# A helical minibinder against a bacterial flavodoxin-like fold protein

The starting design was a 64-residue minibinder that laid its second and third helices against a helix and adjoining loop of its target, a bacterial flavodoxin-like fold domain-containing protein. All structures and binding effects described here were computed, not measured.

Target sequence: MRKLMVIDACMRDEASRTRRILAPLVAELEKRYEIETVRLDGEDYSSVGRRVLAERSGGYVPEETVALARRLAAADRIVIAAPFWDMSFPAILKVFIENMSLYNITFKDSGTHFEGLCRSEKVLYITTRGMDVHTGDPLEAATPYLKALSALWGWGEVITVAAENLDYSTPEEIDAKIAAAVREGLGICQDF

Starting binder sequence: MDELREILLDEDMSPQERMQEAFRYLHENGLKEEYEEEYDMLIEAVLNGEDLEEALERIAEAMQ

Folding the sequences together gives this model.
């Protein structure tokens, strides 16, 4: 029925703290959404470098890339799971975004500005931060980037769920912080 | 006959369509290494903003 795309930029399987938050939320959302998960840990995406840029300018984008971008643009909701790396997120997420940023699929030129073509009205950004950096802090650069991207693509409201200071927490504190993030995320899922 | 060269010179397609089809042919058939020189010439023609018809003809001539 309604479609949700999960963009999973987590690079570890069982060790991923971000996936520990993601999994219960996906289980809840599966009750109301048809979910497609795009995992970025397979390294199936190439940077948009000189050659790819020329191909695009020459009118060619691989059919599977176009098809994925169309599904991304048509999704009714977006969930992004990415650990907090280098004050932002892993580079592969940016590579994926550049692959999906296609004229007349995710955005268009209206003649005076770019307009988003994505259907989603909400993006849930799930992260874990080793450092004591909170959402909205000057050093937290991922949420502002995703809000800017949402403005370009028309993805709607960006909602961040995070667990912080994990590198300076005991195992018991980590478990408690993850559980609290899951409770917050489940609350968001009620009307997502 | 060389299929890439036929694409570059196909009068039933516009120069833009020929460029697109050339990139598609090379990518979908895994031929970028085999046609590395031609592929690089196509790349440079696009990035330099060359007239596409002139570039396609030049590249096709170089393939002989």
């Amino acid at each position: 029925m309604r479609k949700l795309m999960v963009i999973d930029a987590c690079m570890r399987d069982e060790a991923s703290r971000t996936r520990r938050i993601l999994a219960p939320l996906v289980a809840e959302l599966e009750k109301r959404y048809e979910i497609e998960t795009v995992r970025l840990d397979g390294e199936d995406y190439s940077s948009v470098g000189r050659r790819v840029l020329a191909e695009r300018s020459g009118g060619y984008v691989p059919e599977e890339t176009v098809a994925l971008a169309r599904r991304l643009a048509a999704a009714d909701r977006i969930v992004i799971a990415a650990p907090f790396w280098d004050m932002s997120f892993p580079a592969i997420l940016k590579v994926f975004i550049e692959n999906m940023s296609l004229y007349n699929i995710t955005f268009k030129d209206s003649g005076t500005h770019f307009e988003g073509l994505c259907r989603s009205e909400k993006v849930l950004y799930i992260t874990t931060r080793g450092m004591d950096v909170h959402t909205g802090d000057p050093l937290e650069a991922a949420t502002p980037y995703l809000k800017a991207l949402s403005a370009l693509w028309g993805w709607g409201e960006v909602i961040t769920v995070a667990a912080e200071n994990l590198d300076y927490s005991t195992p018991e504190e980590i478990d408690a912080k993850i559980a609290a993030a899951v409770r917050e995320g489940l609350g968001i899922c009620q009307d997502f | 006959m060389d299929e890439l060269r036929e694409i570059l010179l196909d009068e039933d397609m516009s120069p833009q369509e020929r460029m697109q089809e050339a990139f598609r042919y090379l990518h979908e058939n895994g031929l970028k290494e085999e046609y590395e020189e031609e592929y690089d010439m196509l790349i440079e023609a696009v990035l330099n903003g060359e007239d596409l018809e002139e570039a396609l003809e030049r590249i096709a001539e170089a393939m002989q």

On the binder's second helix, Gln20, Phe23, Arg24, His27 and Glu28 gathered around the target's Tyr60. The third helix covered the target's Ala54 and formed salt bridges with its Arg50 and Arg51. The binder's Lys32 and Tyr39 both engaged the target's Glu55.

## The second helix and the target loop

The first candidate combined Q16S and F23T. The binder's Gln16 had only grazed target Gly58, whereas Phe23 had rested against target Ala54, Glu55, Gly58 and Tyr60. Computed binding fell sharply, and no reliable pose emerged. Threonine probably could not cover the surface that the ring had spanned, although the two swaps were not tested apart.

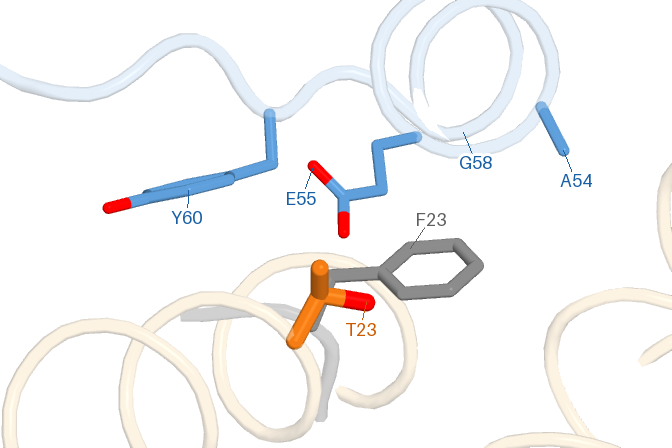
F23T is shown with the old side chain in gray, the new one in orange, and target Ala54, Glu55, Gly58 and Tyr60 in blue. These views use one predicted model apiece and draw its polar contacts as dashes; the text goes by what most predictions agree on, which may be fewer bonds.

R24M and H27K replaced two residues that lay against target Tyr60, the histidine also reaching Pro62. This candidate was a poorer predicted binder than the start. Both new side chains met Tyr60, and Lys27 formed a salt bridge with target Glu55, but the Pro62 contact disappeared. Binder Gln20 also lost its hydrogen bond to the target's Gly59 backbone, and Phe23 left target Ala54. These losses may have outweighed the new charge pair.

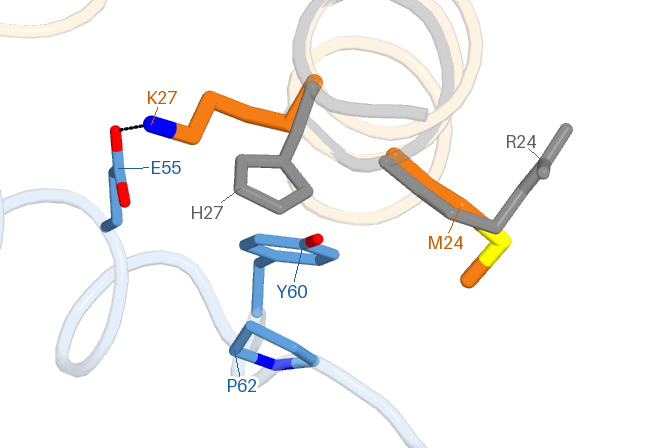
H27K and R24M appear beside target Glu55, Tyr60 and Pro62.

## The third helix and the target arginines

M19T, Y39D and D40L came together. Binder Met19 had brushed target Gly58, Tyr39 had leaned on target Arg51 while hydrogen-bonding to Glu55, and Asp40 had paired with that arginine. The candidate was far less likely to bind, by the model, and could not be placed with confidence. Removing a salt bridge while putting a carboxylate near Glu55 plausibly spoiled the charge match.

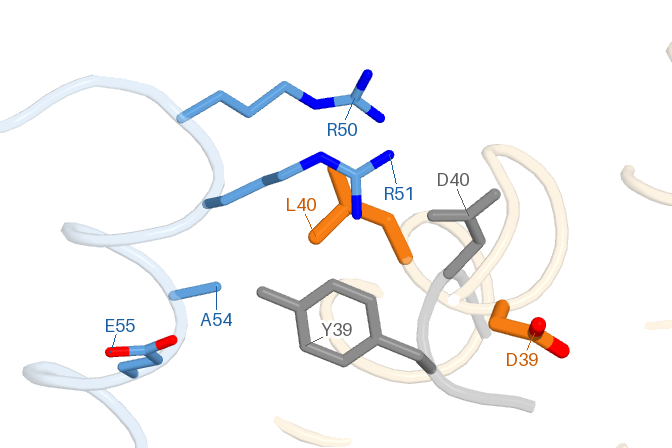
D40L and Y39D are drawn with target Arg50, Arg51, Ala54 and Glu55.

E44D shortened the acid paired with target Arg50, and L47M replaced a leucine nestled against target Arg50, Leu53 and Ala54. Computed binding went up, and this candidate became the current lead. Asp44 and Met47 kept their predecessors' partners, so the contacts did not explain the gain, though flexible methionine may have fitted the patch more closely.

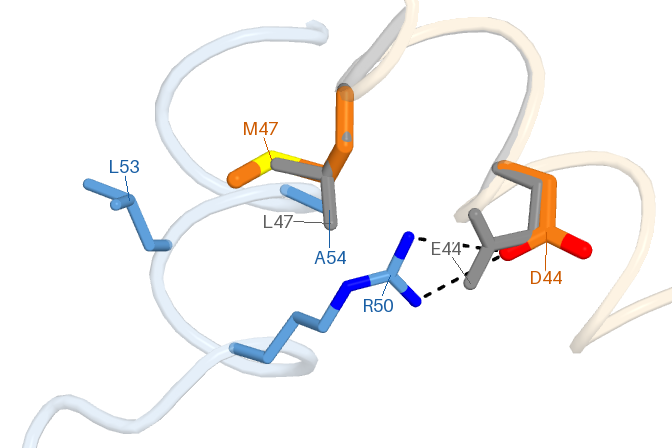
L47M and E44D are shown with target Arg50, Leu53 and Ala54.

H27S and I43V were then made on that background. His27 had touched target Tyr60 and Pro62, and Ile43 target Arg51 and Ala54. The modelled interaction grew stronger, and both swaps were carried forward. Val43 added a contact with target Arg50, while Ser27 kept only Tyr60. Binder Glu28 settled against that tyrosine as Gln20 drew away from it. Smaller side chains may have let the helices seat better, but neither swap could be credited alone.

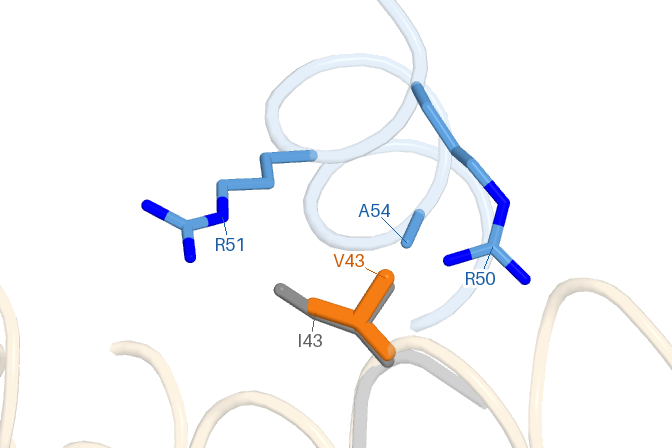
I43V appears with target Arg50, Arg51 and Ala54.

## The margins and the Ala54 patch

E38Q and L56F altered binder positions in the third and fourth helices that had no lasting contact with the target. Computed binding was essentially unchanged, and the current lead stayed. Neither new residue engaged the target, which probably explained the indifference. Shifts elsewhere, including a salt bridge from binder Glu36 to target Arg51, brought no net benefit.

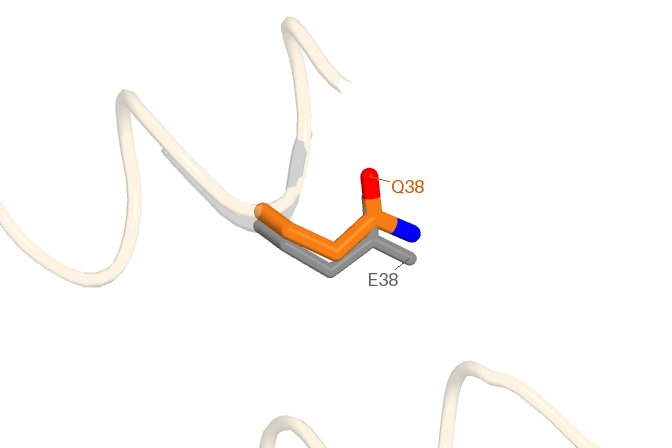
E38Q is shown with no target residue near enough to draw.

The next candidate carried S27H, E28Y and V46A. Ser27 and Glu28 had both touched target Tyr60, the glutamate also hydrogen-bonding to it, and Val46 had covered target Ala54 and Ser57. The combination was computed to be unfavorable. His27 regained target Pro62, but Tyr28 found no steady partner and Ala46 reached only Ala54. The lost hydrogen bond and thinner packing were likely contributors.

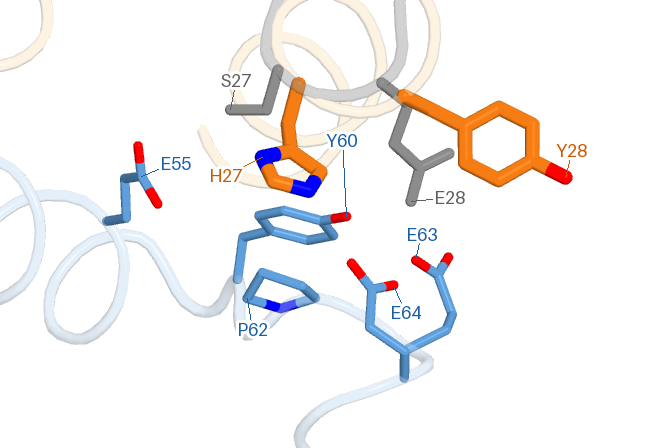
S27H and E28Y are drawn with target Glu55, Tyr60, Pro62, Glu63 and Glu64.

Y39F removed the hydroxyl bonded to target Glu55, while V43T and V46D changed the valines that shared target Ala54. The result was a much poorer predicted binder than the current lead, with no dependable pose. Besides the missing hydrogen bond, the cost of stripping water from polar and charged groups at a packing surface offered a likely reason.

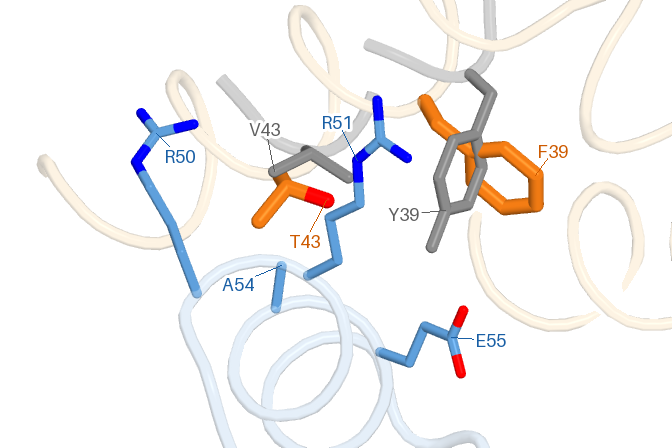
Y39F and V43T are laid onto the earlier design's pose, beside target Arg50, Arg51, Ala54 and Glu55.

## Around the target's Glu55

R24K and Y39I exchanged the arginine lying on target Tyr60 and the tyrosine spanning target Arg51 and Glu55. The modelled interaction became much weaker. Lys24 still met Tyr60 and Ile39 still met Arg51, but the hydrogen bond to Glu55 was gone, as was binder Glu28's packing against Tyr60. This suggested that nonpolar contact alone was insufficient at position 39, though R24K may have shared the cost.

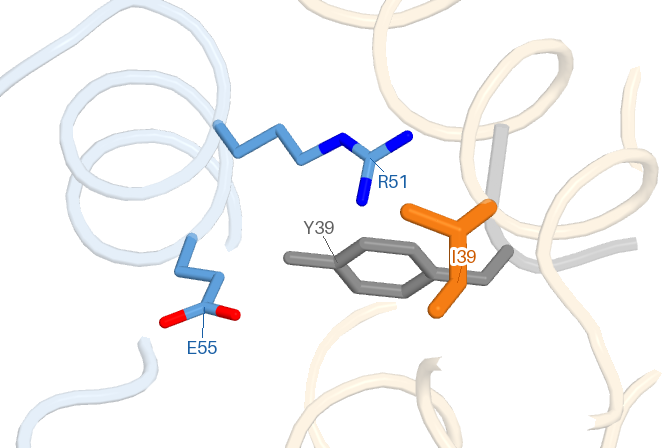
Y39I appears beside target Arg51 and Glu55.

E28S and K32Y replaced, respectively, a hydrogen-bond partner of target Tyr60 and the loop lysine salt-bridged to target Glu55. Computed binding dropped steeply. Ser28 scarcely reached Tyr60, and Tyr32 offered Glu55 a neutral hydrogen bond, probably a poor substitute for an opposite charge.

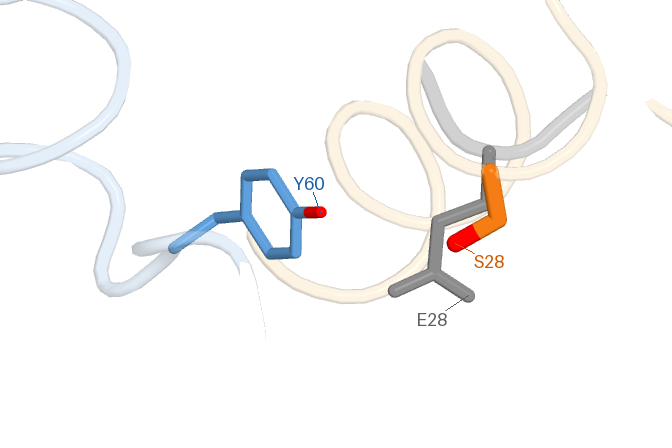
E28S is shown with target Tyr60.

K32Y was also paired with Q20Y. In the current lead, Lys32 had held target Glu55, while Gln20 had rested on target Gly59 and hydrogen-bonded to the backbones of Gly58 and Gly59. By the model, this candidate was much less likely to bind, and its placement was uncertain. A rigid ring may have crowded the loop, compounding the loss of the lysine's charge.

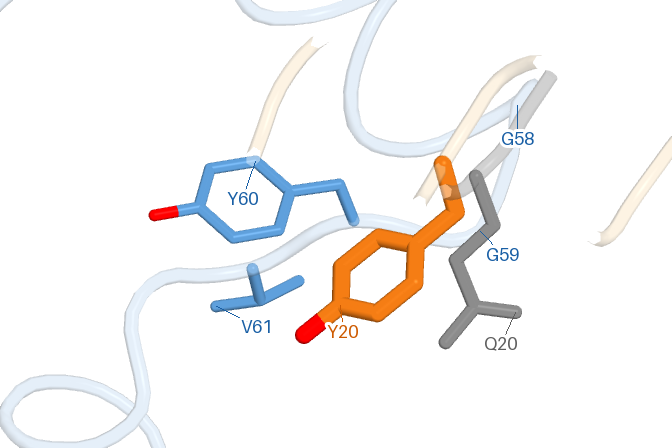
Q20Y is superimposed on the earlier design's pose, with target Gly58, Gly59, Tyr60 and Val61.

## The target's glycine pair and Tyr60

M19N and R24F changed a residue skimming target Gly58 and another resting on target Tyr60. The pair was computed to be strongly unfavorable. Both contacts survived, but binder Gln16 lost a hydrogen bond to the Gly58 backbone, and Val46 parted from target Ser57. The binder may have shifted in a way that a new bridge from its Glu36 to target Arg51 could not offset.

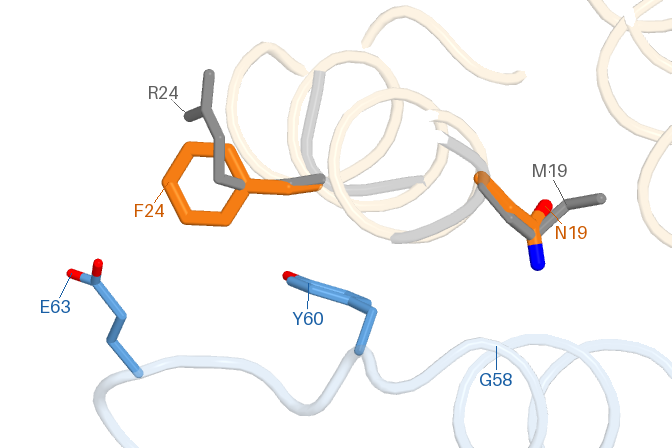
R24F and M19N are drawn with target Gly58, Tyr60 and Glu63.

Q20H and V43Y put rings where glutamine had met the target's glycines and valine had met its Arg50, Arg51 and Ala54. Computed binding went far down, and the model found no convincing arrangement. Tyrosine was plausibly too large for a site that had accommodated isoleucine and valine, and histidine may have lacked glutamine's flexibility.

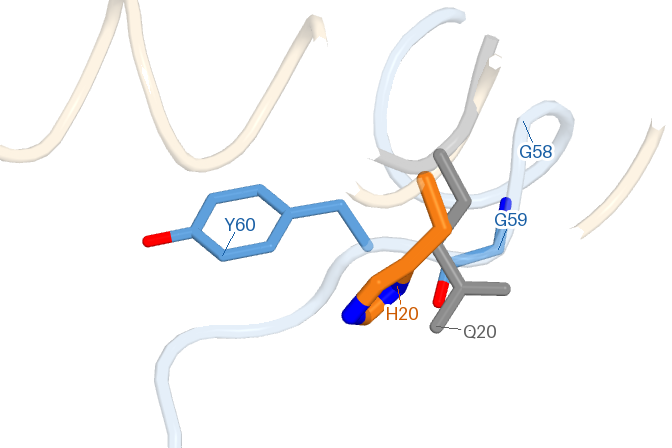
Q20H appears with target Gly58, Gly59 and Tyr60.

F23V and R24E altered adjacent residues touching target Tyr60, with the phenylalanine also extending over the target helix. This candidate was a far poorer predicted binder. Val23 reached target Glu55 and Tyr60 but not Ala54 or Gly58, and Glu24 stayed on Tyr60. Packing by binder Glu28 and Val46 also diminished. Reduced coverage probably mattered, as might an added negative charge near the target's Glu63.

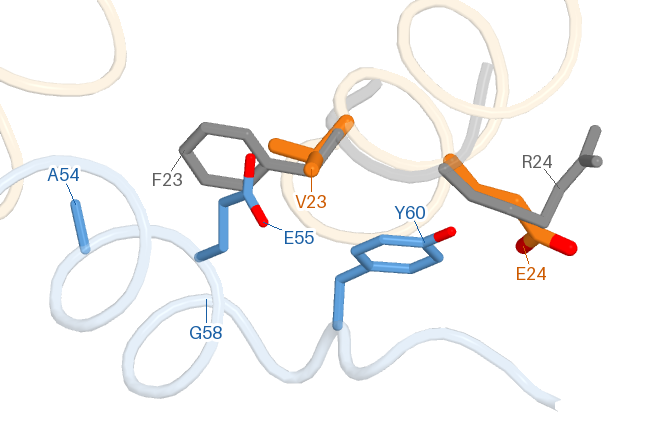
F23V and R24E are shown with target Ala54, Glu55, Gly58 and Tyr60.

Another candidate joined D10N, Q20R and S27D. Binder Asp10 had lacked any steady target contact, Gln20 had bonded to the target's glycine pair, and Ser27 had touched target Tyr60. The modelled interaction strengthened, and all three swaps were kept. Arg20 preserved the hydrogen bonds and also lay against Tyr60. Asp27 took over hydrogen bonding to that tyrosine from binder Glu28, while Asn10 remained unengaged. Binder Glu36 paired with target Arg51, and Tyr39 added packing against target Glu55. A closer fit around the loop was a reasonable explanation, though no swap was isolated.

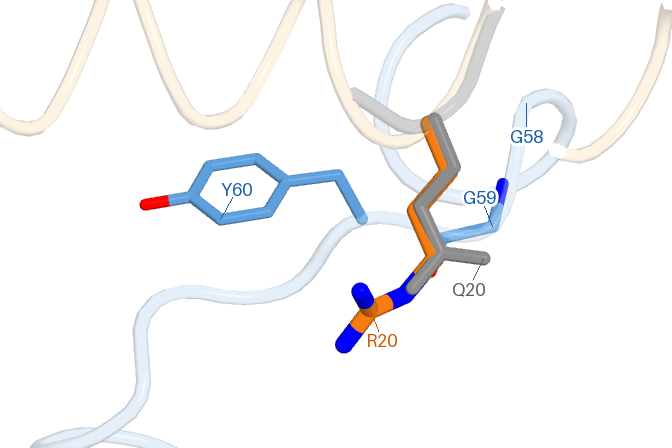
Q20R is drawn beside target Gly58, Gly59 and Tyr60.

## The interface as a whole

That candidate was the best overall and a far better predicted binder than the start. It carried D10N, Q20R, H27D (by way of serine), I43V, E44D and L47M, and its interface was modelled with confidence.

Final binder sequence: MDELREILLNEDMSPQERMREAFRYLDENGLKEEYEEEYDMLVDAVMNGEDLEEALERIAEAMQ

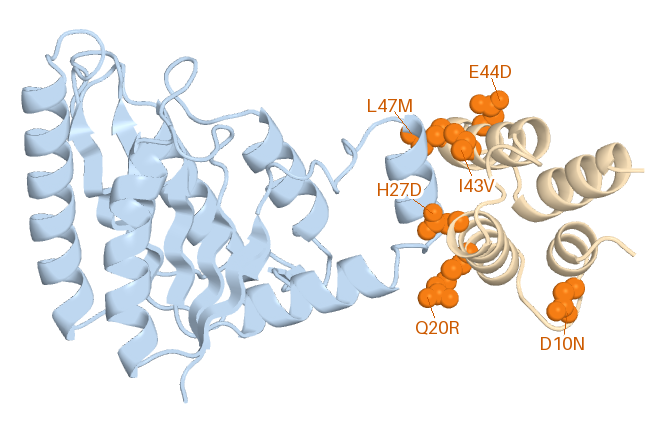
The whole final complex shows the target in pale blue and the binder in pale orange, with side chains that differ from the start as orange spheres.

Because swaps always came in groups, preferences at single positions remained inferences. Around the target's glycines and Tyr60, the predictions favored a long, flexible hydrogen-bond donor at binder position 20, phenylalanine at 23, arginine at 24, and a carboxylate at 27 or 28. At the target's Glu55, they favored the positive charge of binder Lys32 and the hydroxyl-bearing ring of Tyr39. Along the target helix, they favored compact valines at binder positions 43 and 46 and methionine at 47, bordered by acids at 40 and 44 facing the target's arginines.

The predictions disfavored combinations that put rings at binder position 20, shrank Phe23, replaced Arg24, Lys32 or Tyr39, or brought polar groups or a bulky ring into the nonpolar cluster over the target's Ala54.